A minibinder against sigma-70 from Sellimonas intestinalis

The target is RNA polymerase subunit sigma-70 from Sellimonas intestinalis, possibly a single domain of it.

Target sequence: MDKKILEDYIDACEFIKETEAEIKKLEMKKRFVQDKVRGSNPDWPYEERSFSLGGSVETAADAFTLAREKRILEEQRKVASDLKLGVEEWMKEIPFRMQRIIRYKFFNRLSWEEVAMLMGQKCTAGSVRMEYQRFMEEN

Starting binder: SRRRLSRRERRRLRRLEREVRKTARKLEALARLLVLARQNLRAARGSSPIIQELARIQLRITREDYAEVARELAREVAEAAQ

The two are predicted to dock like this:
């Protein structure tokens, strides 16, 4: 079909990473013990509160936000899954070597260095990335 | 009698008041998130249809949650007033 389906899938995955990062941040906050020390200790006005290790009343609001972000992620992943099916159909029309590169890079989410290691000893991260870029520009 | 509230009745009222405050905080947080979700969708206008769809999912779910929590708050306030 059209290489635009791969570009759309890549864009969707990057957008979804933002939602995943927010969930990870909120999960880190939720794992704290209930903050009985922070709430009872001095609220000194000059002290910076740069620590991320406090549980508090806001922890209940964060848990609600976490549940909402997870529902958003689930629906966004369904959109990406539908795109992936289209990418699979498009890949049937391209050379098998390029199919491997695309699966390693974008389905398995490997770095270009990791892709190069899997493609062979004569490949570098730069060479594999350039091979992909030239293919997408020509097709 | 109406003149005296039992210990059980006072405990129940304190619980209801805490629930009202908790729900009100959720609704306030959702109101802020709704503004942000609308801004994100507006910012996505020049982006691909896929990015716009992802932003619409965020807005829709946030709007649905706001409506649900608003109904919950209304019920809790009515209960606490009895």
């Amino acid at each position: 079909m059209d290489k635009k389906i791969l570009e759309d899938y890549i864009d969707a995955c990057e957008f979804i990473k933002e939602t995943e990062a927010e969930i990870k941040k909120l999960e880190m906050k939720k794992r704290f013990v209930q903050d009985k020390v922070r709430g009872s200790n001095p609220d000194w006005p000059y002290e910076e509160r740069s620590f991320s290790l406090g549980g508090s009343v806001e922890t209940a609001a964060d848990a609600f936000t976490l549940a909402r972000e997870k529902r958003i992620l689930e629906e966004q992943r369904k959109v990406a899954s539908d795109l992936k099916l289209g990418v699979e159909e498009w890949m049937k029309e391209i050379p098998f070597r390029m199919q491997r590169i695309i699966r390693y890079k974008f389905f398995n989410r490997l770095s270009w260095e990791e892709v190069a290691m899997l493609m062979g000893q004569k490949c570098t991260a730069g060479s594999v990335r350039m091979e992909y870029q030239r293919f997408m520009e020509e097709n | 009698s109406r003149r005296r509230l039992s210990r059980r009745e006072r405990r129940r009222l304190r619980r209801l008041e805490r629930e009202v405050r908790k729900t009100a905080r959720k609704l306030e947080a959702l109101a802020r998130l709704l503004v942000l979700a609308r801004q994100n969708l507006r910012a996505a206008r020049g982006s691909s249809p896929i990015i716009q769809e992802l932003a619409r999912i965020q807005l829709r779910i946030t709007r649905e949650d706001y409506a649900e929590v608003a109904r919950e708050l209304a019920r809790e306030v009515a209960e606490a007033a009895q």

Nothing here was tested at the bench: all structures and effects on binding are computed predictions.

The first round makes R25G and L54Q in the starting binder. R25 grazes the target's V57, while L54 lies against its A12, F15, Q76 and V79. The variant comes out behind in the prediction. The binder shifts, G25 makes no lasting contact, and Q54 keeps F15 and a hydrogen bond to Q76 but loses A12 and V79. A polar amide probably suits this largely nonpolar patch poorly, though glycine may also weaken the first helix.

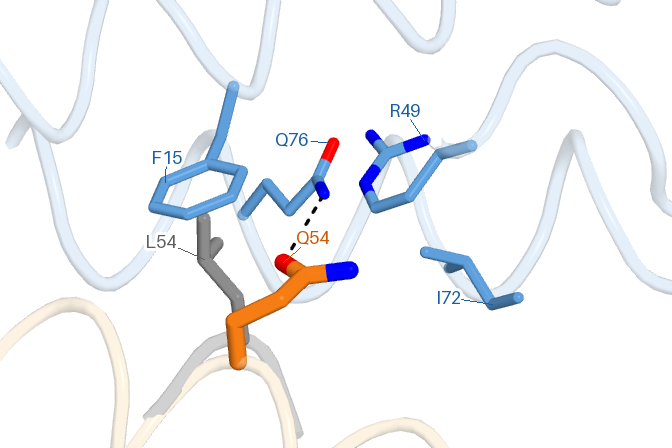
L54Q near the target's F15, I72 and Q76, with the old binder laid onto the new pose; the old side chain is gray, the new one orange and target residues blue. These views use one predicted model apiece and draw its polar contacts as dashes; the discussion ignores those that don't recur across predictions.

Round two tries L30I, L33F, E53N and A55D. L30 rests on the target's F64 and E53 on its V79, while L33 brushes T65 and R68, and A55 brushes F15. Together they are predicted to be severely damaging, and the model cannot place the binder reliably. Aspartate beside the target's F15 ring is one possible cause, but no replacement can be singled out.

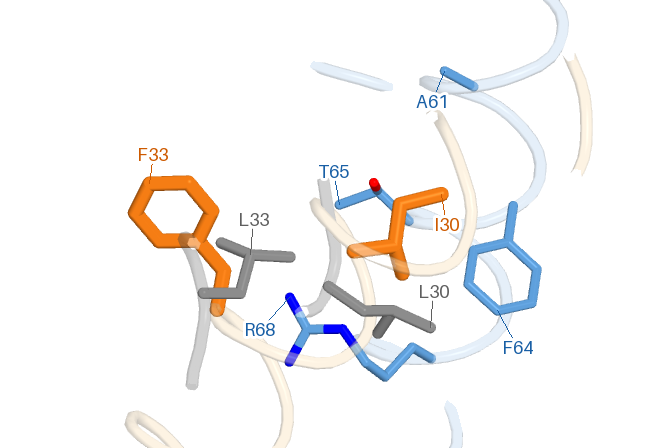
L33F and L30I near the target's F64, T65 and R68, with the variant laid onto the earlier pose.

Round three makes only E53V, where the glutamate leans on the target's V79. The replacement is predicted to be advantageous and gives a new running best. V53 touches the same residue, so the gain probably comes from matching a nonpolar neighbor with a nonpolar side chain in place of a charged one.

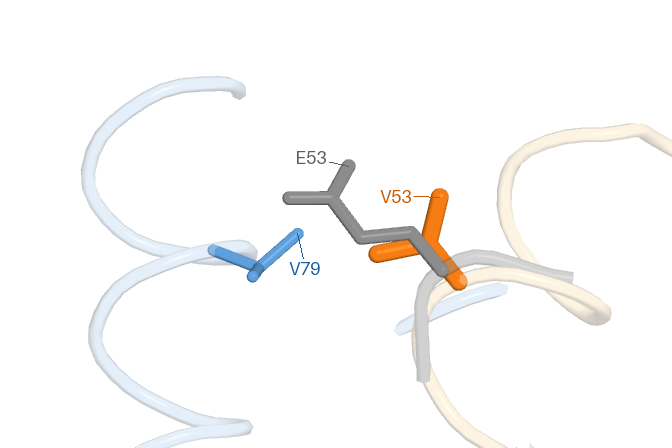
E53V beside the target's V79.

Round four pairs S48A with L54F. The loop residue S48 skims the target's D11, and L54 covers its A12, F15, Q76 and V79, with a backbone hydrogen bond to Q76. This variant falls far behind in the prediction. A48 still skims D11 and F54 keeps the same neighbors, but the hydrogen bond goes, and the binder's I50, I51 and I57 lose V79, D11 and Q76 respectively. The larger ring may be nudging its helix out of place.

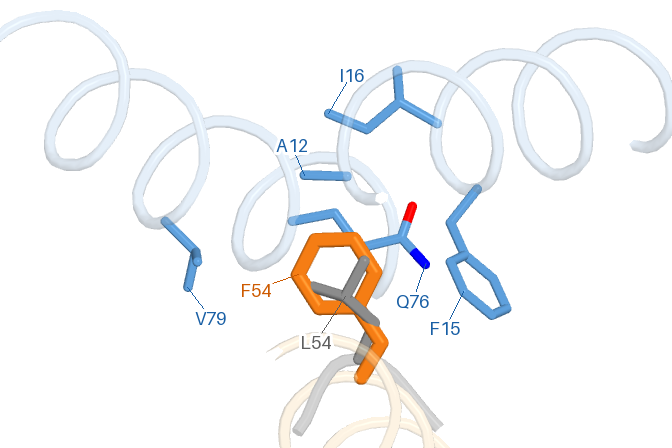
L54F among the target's A12, F15, I16, Q76 and V79.

In round five the replacements are K26H and D65R. Both original residues touch the target's F64, and D65 also lies against R68 and forms a salt bridge with R71. The prediction is that the pair is highly damaging, with no dependable binding pose. Arginine at 65 would face two target arginines, so repulsion is a likely cause, although H26 may contribute.

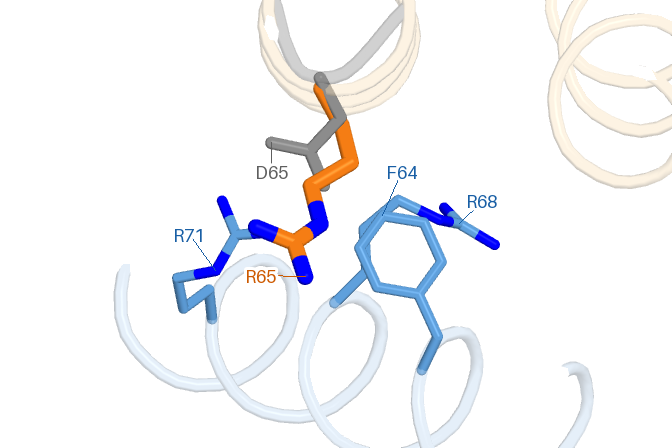
D65R near the target's F64, R68 and R71, with the variant laid onto the earlier pose.

Round six introduces K22V and I50V. K22 has no consistent partner, while I50 touches the target's D8, V79 and L83. The variant comes out ahead in the prediction, and both valines join V53 in the running best. V22 now meets the target's V57 and A60, and V50 keeps D8 and L83 but gives up V79. The added nonpolar contact on the first helix is a plausible reason, though neither replacement is tested alone.

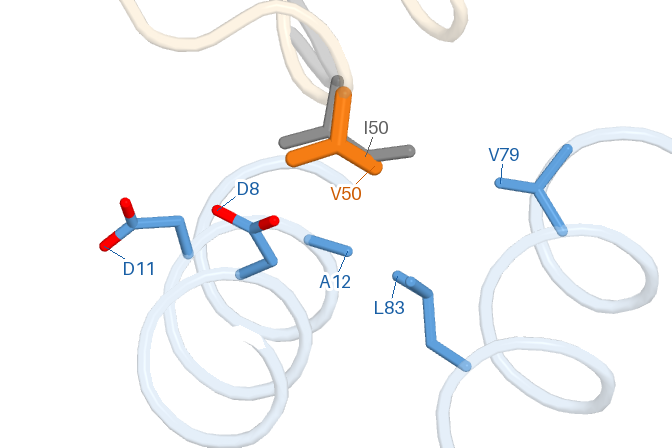
I50V among the target's D8, D11, A12, V79 and L83.

Round seven tests L54F by itself, with the leucine still against the target's A12, F15, Q76 and V79. It is predicted to be damaging. F54 retains those neighbors but loses the backbone hydrogen bond to Q76. The binder's V50 gains A12 and its D65 regains F64, while I51, I57 and Q58 lose D11, Q76 and I72 respectively. In this setting the ring seems to disturb nearby packing without finding a new partner.

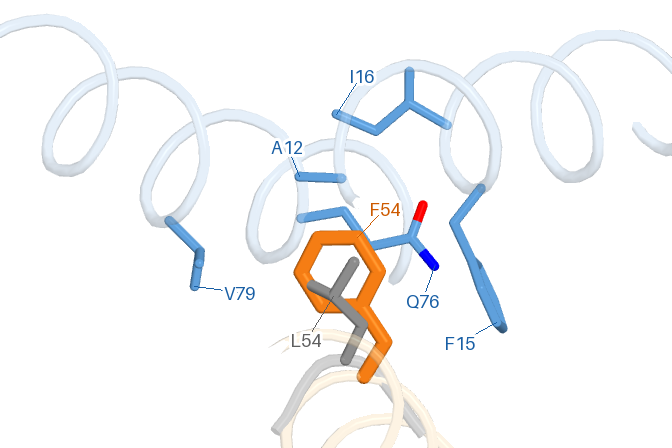
L54F with the target's A12, F15, I16, Q76 and V79.

Round eight combines R25S and I61V. In the running best, R25 lies across the target's V57 and A61 and forms a salt bridge with its E58, while I61 touches R71, I72 and E75. The prediction puts the variant behind. S25 loses the salt bridge and only grazes V57 and A61, and V61 keeps just I72. Both side chains appear too short to do the work of the originals.

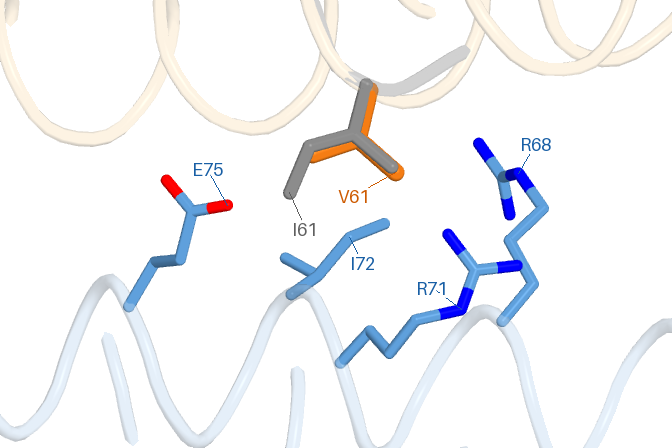
I61V near the target's R68, R71, I72 and E75.

Round nine makes R25H, L33I, L54Q and I61L. R25 pairs with the target's E58, L33 brushes T65 and R68, L54 covers the patch around F15, and I61 spans R71, I72 and E75. The set is predicted to be strongly damaging. H25 forms no salt bridge, I33 only skims R68, Q54 again loses A12 and V79, and L61 holds I72 alone. Losses along both helices probably add up; at 61, even a side chain of equal size makes fewer contacts here.

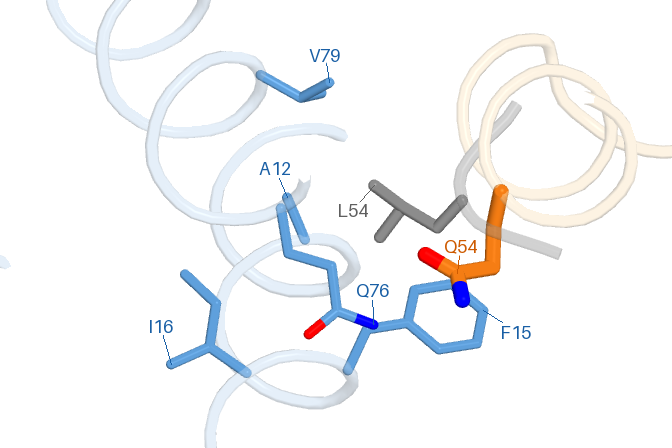
L54Q among the target's A12, F15, I16, Q76 and V79.

Round ten brings I57Y, I61M, D65L and V69R, all on the second helix. I57 rests on the target's E75 and Q76, I61 on R71, I72 and E75, and V69 on F64, while D65 touches R68 and pairs with R71. The variant lands far behind in the prediction, and no trustworthy complex emerges. Removing a salt bridge while enlarging three packing residues may be more than this face can accommodate.

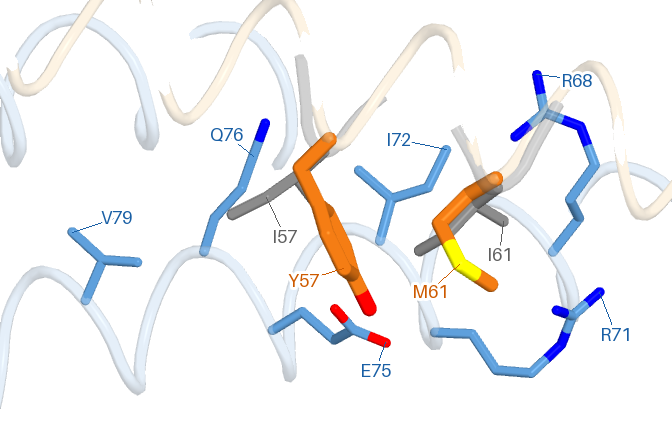
I57Y and I61M near the target's R71, I72, E75 and Q76, with the variant laid onto the earlier pose.

Round eleven tries K26R, S48P, L54P and I57M. K26 touches the target's A61 and F64, S48 skims D8 and D11, L54 sits on the F15 patch, and I57 meets E75 and Q76. The predicted effect is severely damaging, and the binder's placement is uncertain. Proline at 54 is the leading suspect, since it lacks the backbone hydrogen needed within a helix.

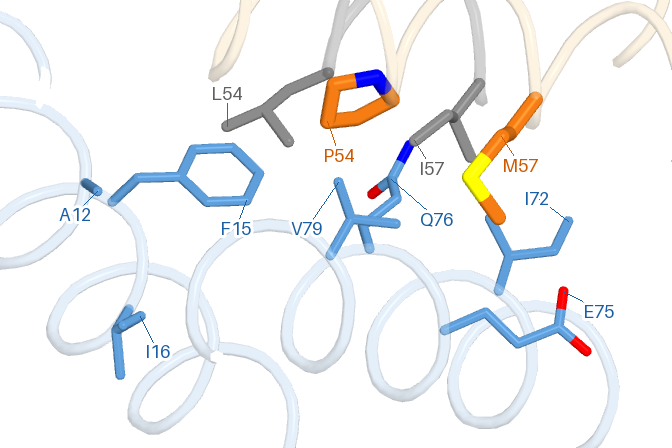
L54P and I57M near the target's A12, F15, E75, Q76 and V79.

Round twelve makes L30H and I57K, where L30 lies on the target's F64 and I57 on its E75 and Q76. This pair comes out far behind in the prediction, without a credible pose. Lysine might seem a good partner for E75, but both replacements put polar groups where hydrocarbon packed against the target, which may outweigh any attraction.

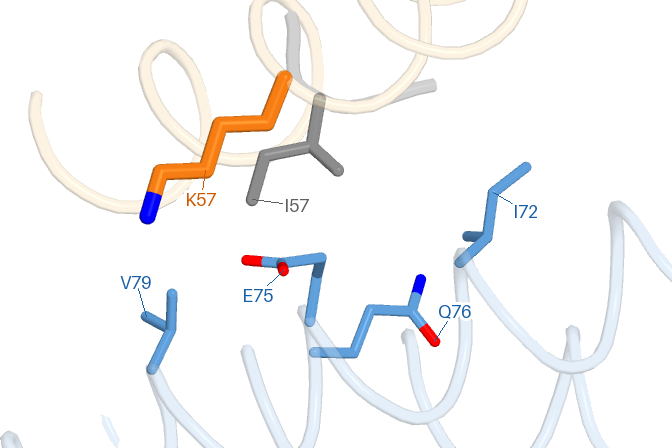
I57K near the target's I72, E75, Q76 and V79.

Round thirteen joins L33F and L54F. L33 only brushes the target's T65 and R68, and L54 covers A12, F15, Q76 and V79. The combination is predicted to be advantageous and becomes the running best. F33 settles against T65 and R68, F54 now also reaches I16, and the binder's S48 gains a hydrogen bond to the target's D11. Since L54F alone set back the same parent in round seven, L33F makes the difference here, perhaps by seating the binder so that the ring at 54 fits. Whether it would help beside L54 is unresolved, as round two changed other positions too.

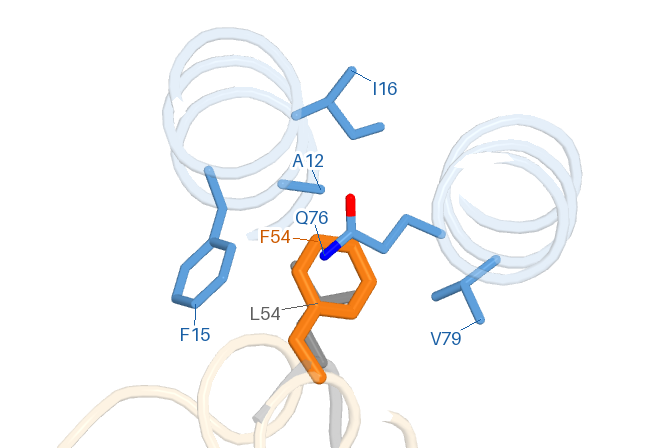
L54F against the target's A12, F15, I16, Q76 and V79.

Round fourteen makes R25E, S48D, I51V and V69R. R25 pairs with the target's E58 and touches A61, S48 hydrogen-bonds to D11, I51 rests on F15, and V69 on F64. In the prediction the set is heavily damaging. V51 and R69 keep their partners, but E25 loses the salt bridge, D48 sits close to the like-charged D11, and F54 slips off I16. Two new acids near acidic target residues are the likeliest explanation.

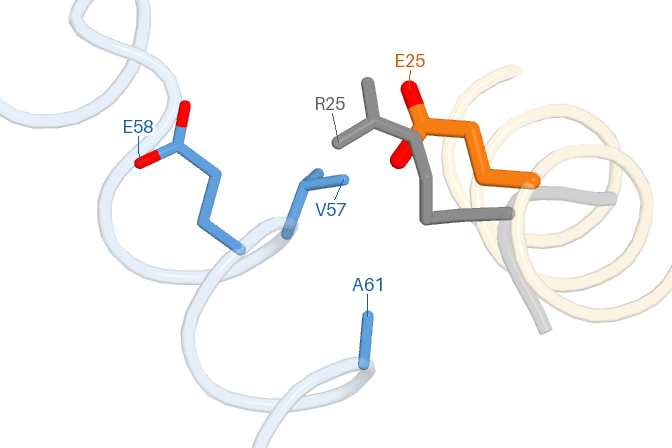
R25E near the target's V57, E58 and A61.

Round fifteen tries L30A, F33L, S48I and Q58Y. L30 touches the target's F64, F33 lies on T65 and R68, S48 bonds to D11, and Q58 grazes R68 and I72. The variant trails far behind in the prediction. A30 still touches F64, L33 loses T65, I48 meets D11 without the hydrogen bond, and Y58 rests on I72. Undoing F33 while keeping F54 probably hurts, as rounds seven and thirteen suggest, and alanine offers F64 less surface.

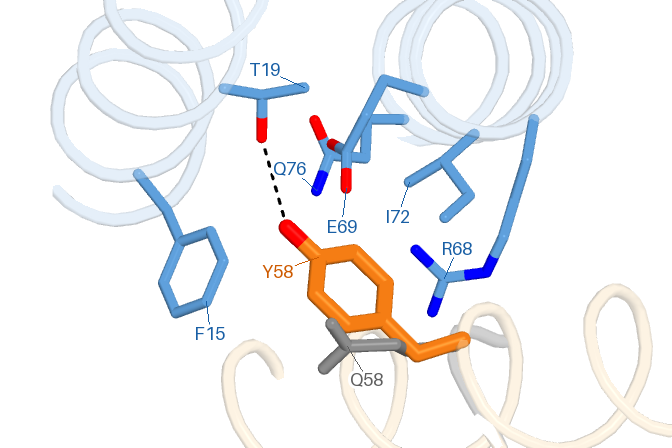
Q58Y near the target's F15, R68, E69, I72 and Q76.

Round sixteen introduces R18Y, K26I, S48A and Q58E. R18 has no regular partner, K26 touches the target's F64, S48 bonds to D11, and Q58 grazes R68 and I72. The variant comes out ahead in the prediction, and all four replacements are kept. Y18 lies on the target's S56 and V57, I26 covers A61 and F64, and the binder's E58 forms a salt bridge with R68 and touches I72. A48 gives up the hydrogen bond. Broader packing and the new charge pair plausibly outweigh that loss, though their shares cannot be separated.

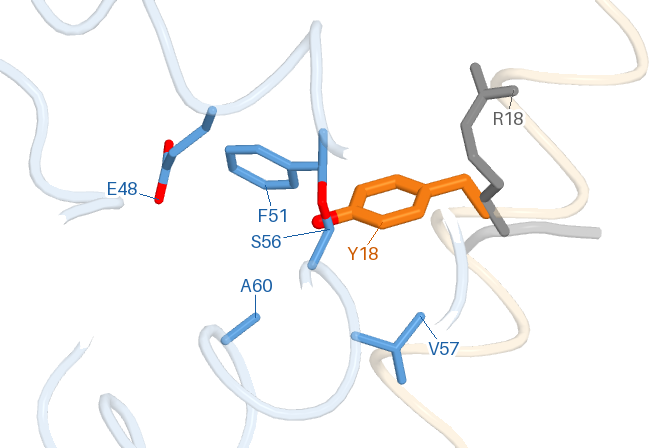
R18Y near the target's E48, F51, S56, V57 and A60.

This is the best design overall, far ahead of the start in the prediction and with a confidently modelled interface. It carries R18Y, K22V, K26I, L33F, S48A, I50V, E53V, L54F and Q58E.

Final binder: SRRRLSRRERRRLRRLEYEVRVTARILEALARFLVLARQNLRAARGSAPVIQVFARIELRITREDYAEVARELAREVAEAAQ

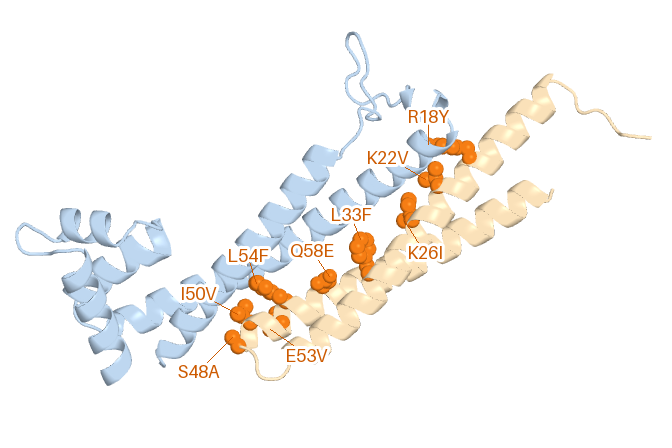
The final complex, with the target pale blue, the binder pale orange and side chains that differ from the start as orange spheres.

For this target, the predictions favor two helices with largely nonpolar contact faces and a few matched charges. On the binder's first helix, Y18, V22, I26, L30 and F33 cover the target from S56 to R68, with I26 and L30 meeting F64. On the second, V50, I51, V53 and F54 cover the patch formed by the target's A12, F15, I16, V79 and L83. Position 54 suits leucine, or phenylalanine when F33 accompanies it. Isoleucine is favored at 57 and 61, beside the target's I72 and E75, although the alternatives were tried only alongside other replacements.

The favored charges complement the target's: the binder's R25 and R60 pair with the target's E58 and E75, and the binder's E58 and D65 with the target's R68 and R71. With the caution that these too come from combined replacements, the predictions argue against acids at 25 or 48, arginine at 65, polar side chains at 30, 54 or 57, shortening R25 or I61, and proline within the second helix.